# Fitting a minibinder to a GST N-terminal domain-containing protein

The target, a GST N-terminal domain-containing protein from Betaproteobacteria: MYTLYGTTGSGAAVVAAALAVIGAQYRNVDASSWDEGPGRDELARINPLVQIPTLILPEGTVMSESGAILIELGLRHPESGLLPQEPAARARVIRGLVYLGANNYAATGINDYPERWCDAATEDDIARIRKGTQARAGWLWDVFADTFFHPTPAEPWLGGAQLNALDIMAAILSKWTGARKHLAQSRPDFLALMLKIEKTGVMAEIQARYWPPEGPPDLA

The starting minibinder, 63 residues long: MKNFLSKEEMREIAEEVFREEYIQDKGWKEYKRSPEESKEIEEIVEKYMKEKEEYLKEEEEKK

Predicted complex (target, then binder):
Amino acid sequence: MYTLYGTTGSGAAVVAAALAVIGAQYRNVDASSWDEGPGRDELARINPLVQIPTLILPEGTVMSESGAILIELGLRHPESGLLPQEPAARARVIRGLVYLGANNYAATGINDYPERWCDAATEDDIARIRKGTQARAGWLWDVFADTFFHPTPAEPWLGGAQLNALDIMAAILSKWTGARKHLAQSRPDFLALMLKIEKTGVMAEIQARYWPPEGPPDLA
Amino acid sequence: MKNFLSKEEMREIAEEVFREEYIQDKGWKEYKRSPEESKEIEEIVEKYMKEKEEYLKEEEEKK
Repeated sequence: MYTLYGTTGSGAAVVAAALAVIGAQYRNVDASSWDEGPGRDELARINPLVQIPTLILPEGTVMSESGAILIELGLRHPESGLLPQEPAARARVIRGLVYLGANNYAATGINDYPERWCDAATEDDIARIRKGTQARAGWLWDVFADTFFHPTPAEPWLGGAQLNALDIMAAILSKWTGARKHLAQSRPDFLALMLKIEKTGVMAEIQARYWPPEGPPDLA
Repeated sequence: MKNFLSKEEMREIAEEVFREEYIQDKGWKEYKRSPEESKEIEEIVEKYMKEKEEYLKEEEEKK
């Protein structure tokens, strides 16, 4: 039995999607670093960064970092197709997952919390950091698309013939830091794939749960 | 052979992206696309169509 720490509208959706693909049962703990509550208190005891997603594996091992979690789940469930079993294809997917975590997800963190990256930041400093970060994120998405998006009729997904961990992580992360508006301009065919993934199979269910269409009237 | 989106398909994608970003920022309330957003969407669509035309012209010249 897995235990997932996360909340709606968050990167926990990446792990929830992966758990759905492998058919794993899991306990949901509603937690984030930005909302107080018993879930956050529980999370802080096992992950000092208080970051989501955090996943407890069935034996009690604690994991964090979306890319690392997806890799481990794919290794534990090779039949799921979450990771390719063929070594070269697997290496490509692992590279892409780490790329997204180290570059695009990191940029989202800077965009969301620019004050952590500038001592005594003024509002003008924050605006400049956000502007630079969004431009960098756009470039990182362009390079990601150029590196990993080479569709053929037989291999239409980032994962190749089957939608896999790379598709899941890319589609969800592309929601943030202005990525989709940028990609509509710069790499529109790649954006079309991101939206197609979002509407496919278990991803559609994750979308409805994590970003419900009837969302709260005032999301301040 | 590269498959291209139609102009209408590209517009639908751009419109969906702008609507989705609005919902994430402001919530589910009645979305009304601003004149500025409409201009941005059309610029995205026209850029795509121009790039599609240039690609198809280059492929024809290779024959």

The site on the target is mostly helical. P188, L191, A192 and L195 form a nonpolar patch, accompanied by the basic K175, R180, K181 and K199, the acidic D189 and E198, and a loop running through P213 to P216. The binder lays its first helix across the patch, while its second helix meets target A184, Q185, P188 and D189.

All structures here are computed, and every effect on binding is a judgement drawn from a predicted interface, not a measurement. Each step mutates the best design so far, called the parent.

## The nonpolar patch

Step 1. With I13->F in its first helix, is the binder predicted to hold the target more firmly?

Result: No, far less firmly in the prediction. Binder I13 rests against target L191, A192 and L195, whereas the variant cannot be placed reliably on the target. Phenylalanine is also nonpolar, so its large, rigid ring may be the problem.

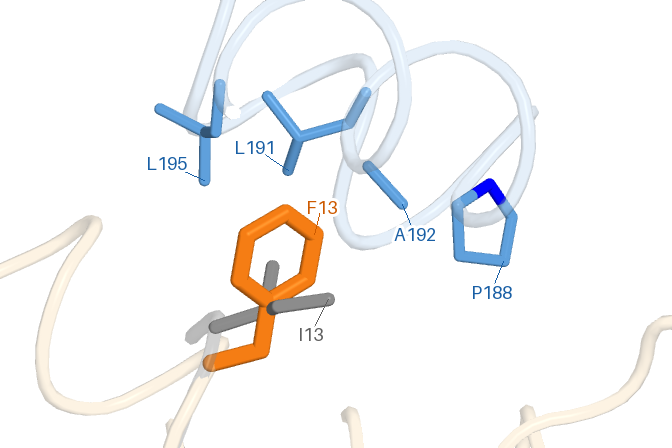
I13->F laid onto the parent's pose near target P188, L191, A192 and L195, with the old side chain gray, the new one orange and target residues blue. Throughout, dashed lines are the polar contacts of just the one model drawn; the description keeps to bonds found in a majority of the models.

Step 2. Is the I13->M variant expected to be a poorer binder than the parent?

Result: No, it is predicted to be a better binder, and it becomes the parent. Binder M13 keeps isoleucine's contacts and also reaches target P188, although binder E20 loses its salt bridge to target K175. A flexible, unbranched side chain probably follows the patch more closely.

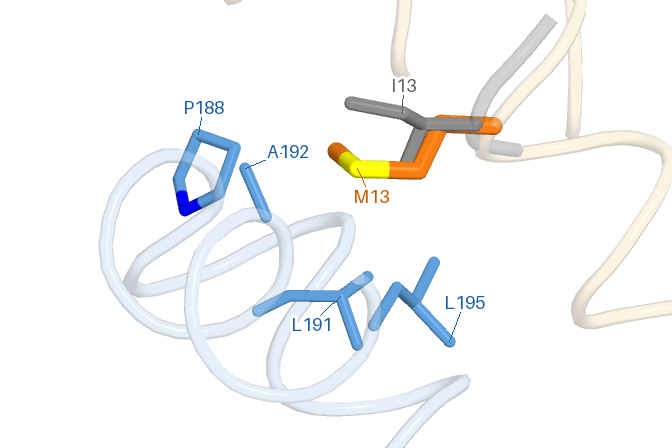
I13->M beside target P188, L191, A192 and L195.

Step 3. Will M13->H, together with I44->K and K47->R in the second helix, let the binder engage the target more strongly?

Result: No, predicted binding is far weaker, and no dependable pose emerges. In the parent, M13 covers the patch, I44 lies against target A184 and Q185, and K47 hydrogen-bonds to the backbone of target Q185. Putting polar groups at nonpolar packing positions is plausibly costly, but no single mutation can be blamed.

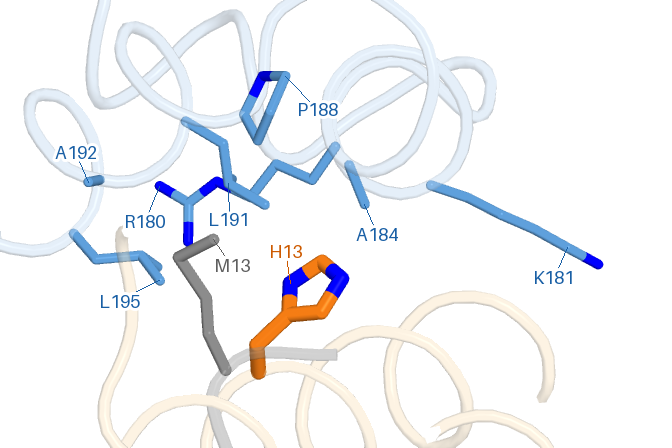
M13->H with nearby target residues, including P188, L191, A192 and L195.

## Around the charged rim

Step 4. Would a variant with V17->Q in the first helix outcompete the parent for the target?

Result: Plausibly not; they are predicted to be evenly matched, and V17 stays. The valine packs against target R180, K181 and L191. Glutamine keeps the K181 contact and hydrogen-bonds to the backbone of target K175. The pose shifts, giving binder K2, F4 and L5 new packing while M10 and M13 lose some, so gains and losses may cancel.

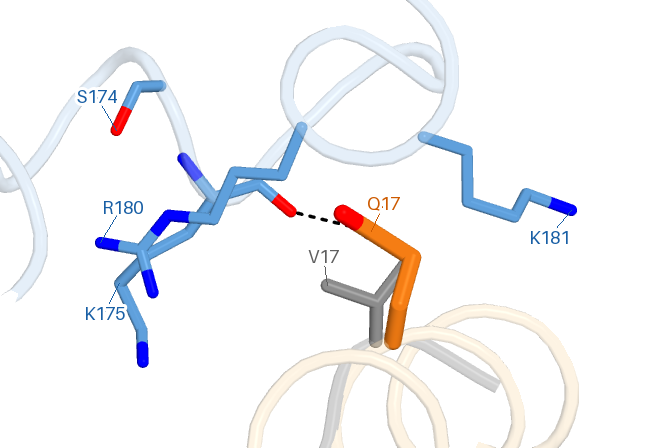
V17->Q, with the old binder laid onto the new pose, near target S174, K175, R180 and K181.

Step 5. Given K2->N in its N-terminal loop, does the binder grip the target more firmly?

Result: No, the modelled grip is about as firm as before, and the parent stands. Binder K2 forms a salt bridge with target D189, while asparagine finds no lasting partner. The bridge seems to add little, as is common for charge pairs exposed to water.

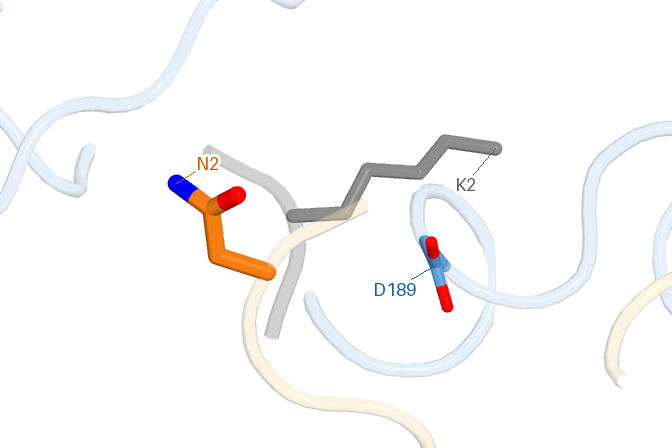
K2->N near target D189.

Step 6. Is the variant with E20->K, in the first helix, a poorer binder than the parent?

Result: Yes, it is predicted to be far poorer and is dropped. Binder E20 has no steady target contact in this parent. Lysine gains a salt bridge to target E198 but brings a positive charge close to target R180, and that repulsion may outweigh the new pairing.

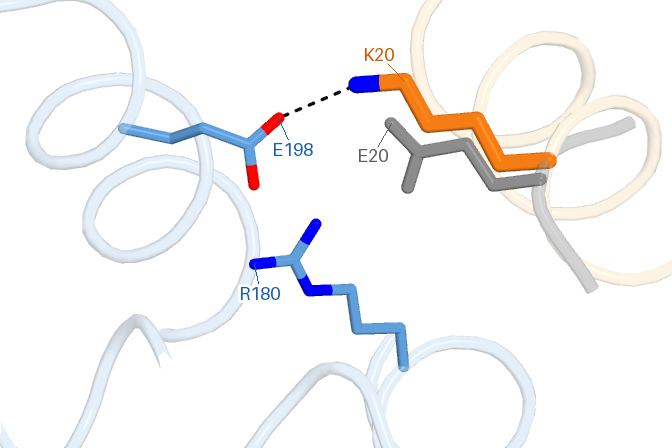
E20->K with target R180 and E198.

Step 7. Will E20->A let the binder engage the target more strongly?

Result: No, less strongly by prediction, so E20 stays. Neither side chain holds a steady contact, but binder Q24 loses its hydrogen bond to the backbone of target K175. Negative ranks above neutral here, and positive fares worst, suggesting that this position feels the target's nearby basic residues even without a fixed salt bridge.

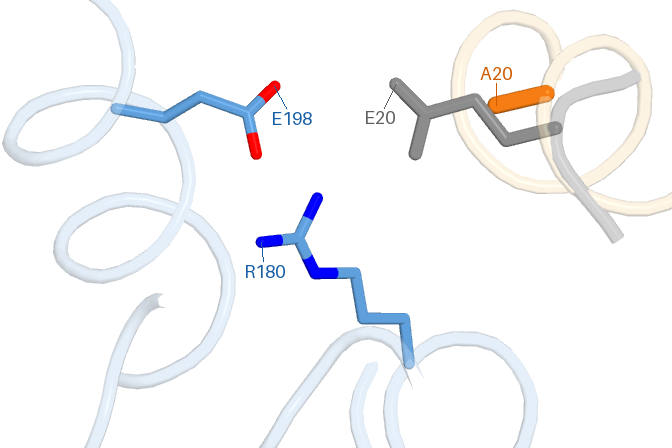
E20->A with target R180 and E198.

Step 8. Would a variant with L5->M in the N-terminal loop outcompete the parent?

Result: Yes, it is predicted to, and it becomes the parent. Binder L5 only grazes target A192, and M5 only grazes target P188 and D189. Such light contacts do not explain the gain.

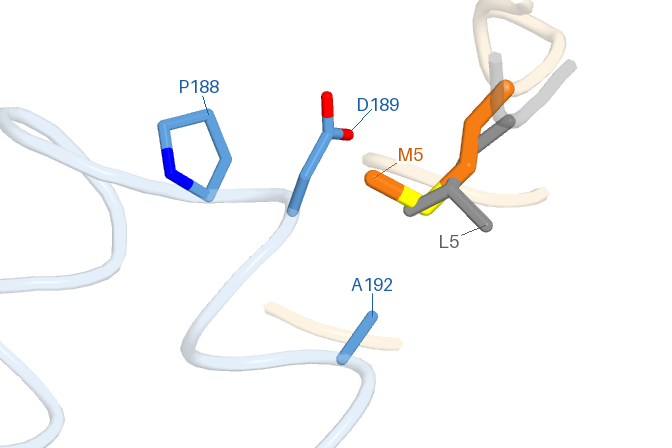
L5->M near target P188, D189 and A192.

## Toward target K181 and the neighbouring loop

Step 9. With E21->D in its first helix, does the binder hold on more firmly?

Result: No, the computed hold is about the same, and E21 stays. Both acids lie against target K181 and form a salt bridge with it, so the shorter side chain appears to reach well enough.

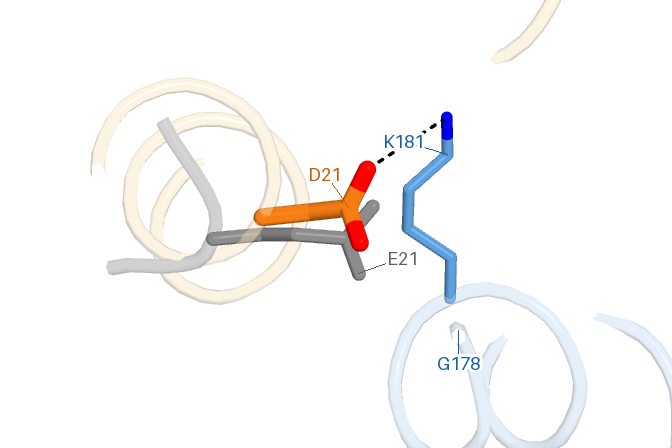
E21->D beside target G178 and K181.

Step 10. Is a variant combining E21->R, K29->R in the loop between the helices, and Y48->A in the second helix a poorer binder than the parent?

Result: Yes, a far poorer one in the prediction, with no trustworthy placement on the target. In the parent, E21 pairs with target K181, Y48 leans on target P188, and K29 has no regular partner. Charge repulsion from K181 and loss of the tyrosine ring are both plausible causes, but this step cannot separate them.

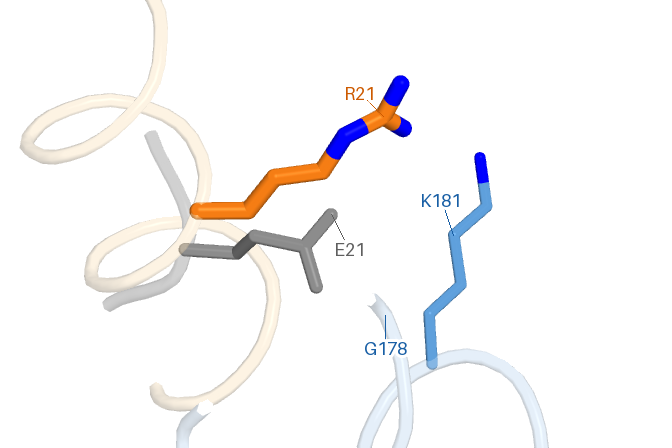
E21->R beside target G178 and K181.

Step 11. Will R19->A, in the first helix, let the binder engage more strongly?

Result: No, it is expected to engage about as strongly, and the parent is kept. Neither arginine nor alanine makes a persistent target contact here, which probably accounts for the tie.

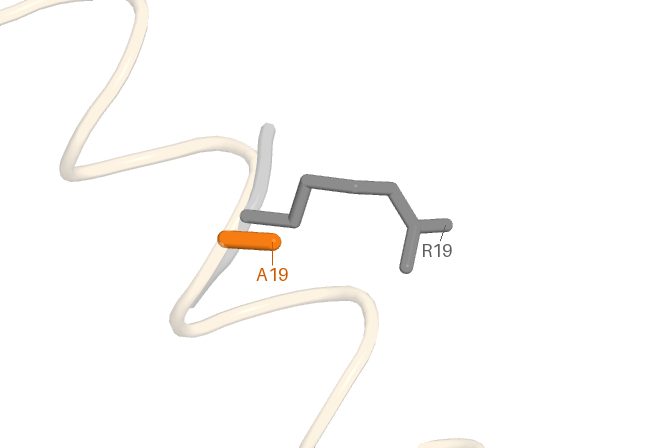
R19->A, with no target residue close enough to be drawn.

Step 12. Would a variant with G27->F, in the loop between the helices, outcompete the parent?

Result: No, it is predicted to lose by a wide margin. Binder G27 just brushes target P216, and phenylalanine settles against nothing on the target. The contacts explain little; glycine may allow a backbone turn that a bulky residue resists.

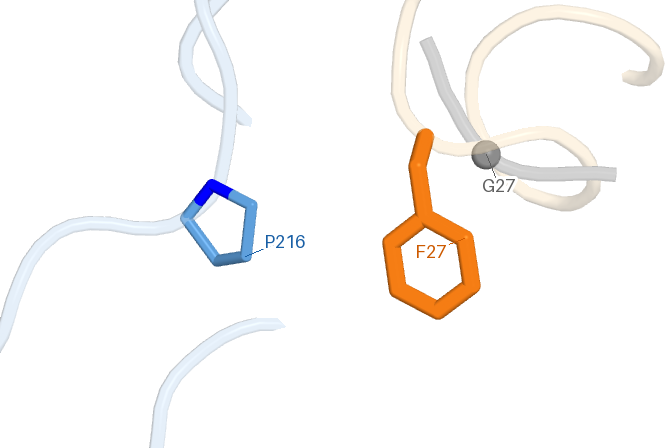
G27->F near target P216.

Step 13. If it carries E21->A, does the binder hold the target more firmly?

Result: No, about as firmly as before in the model, so E21 again stays. Alanine gives up the salt bridge but still touches target K181. As glutamate, aspartate and alanine fare alike, a negative charge seems optional at binder position 21, unlike at position 20.

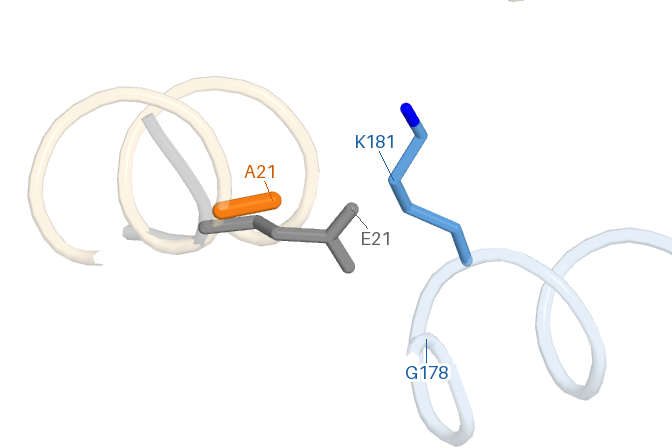
E21->A beside target G178 and K181.

Step 14. Is a variant with M13->W, W28->Y in the connecting loop, and E37->R in the second helix a poorer binder than the parent?

Result: Yes, it is computed to be much poorer, and its pose is uncertain. In the parent, M13 covers the patch, W28 lies along target E214 and G215 and hydrogen-bonds to the E214 backbone, and E37 skims target K181. An oversized ring at position 13 would echo step 1, though either of the other mutations may contribute.

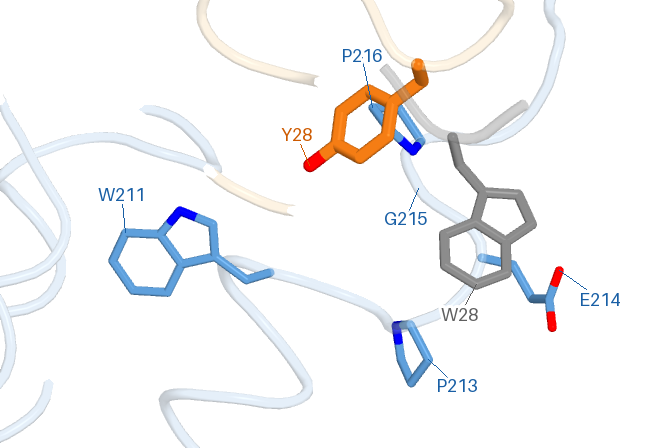
W28->Y near target W211, P213, E214, G215 and P216.

Step 15. Will K2->R, F18->Y in the first helix, and W28->P let the binder engage the target more strongly?

Result: Yes, more strongly by prediction, and all three are carried forward. Binder R2 preserves the salt bridge to target D189, and Y18 rests on target K181 as F18 does. Binder P28 trades tryptophan's contacts with target E214 and G215 for packing against target P213. Proline might also stiffen the binder's loop, but the gain can only be credited to the combination.

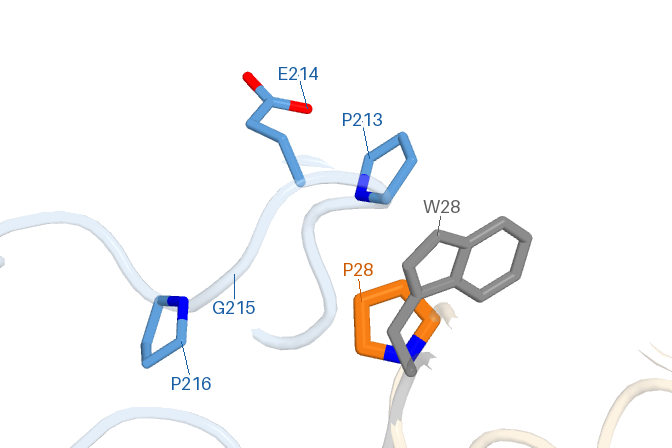
W28->P near target P213, E214, G215 and P216.

## The whole interface

The best design carries K2->R, L5->M, I13->M, F18->Y and W28->P. It ranks far above the starting design, and its interface is predicted with confidence.

Its sequence: MRNFMSKEEMREMAEEVYREEYIQDKGPKEYKRSPEESKEIEEIVEKYMKEKEEYLKEEEEKK

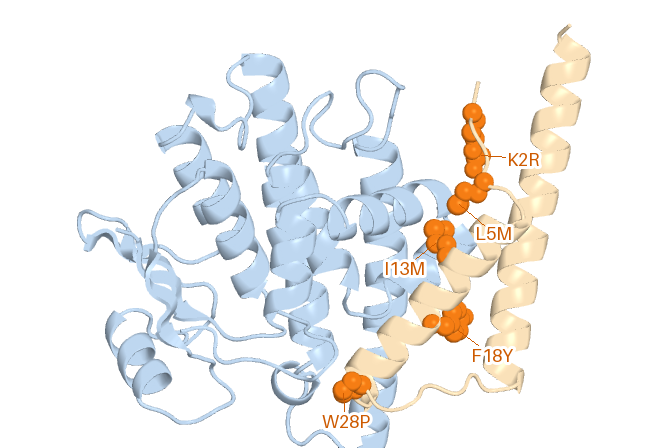
The final complex, with the target pale blue, the binder pale orange and side chains that differ from the start as orange spheres.

The predictions favor a flexible, nonpolar side chain at binder position 13, where methionine spans target P188, L191, A192 and L195. Binder M10, V17, I44 and Y48 supply the surrounding packing, and methionine is preferred to leucine at position 5.

At the rim, they favor an acid at binder position 20, which pairs with target R180 in the final model. Binder E16 pairs with target K199, and binder Q24 and K47 hydrogen-bond to the target's backbone, though none of these three is tested alone. The salt bridges from binder positions 2 and 21 each appear dispensable, while R2, Y18 and P28 are favored as a set.

The clearest things to avoid in the binder, according to the predictions, are phenylalanine at position 13 (and perhaps other rings there), removing or especially reversing the charge at position 20, and a bulky phenylalanine in place of G27.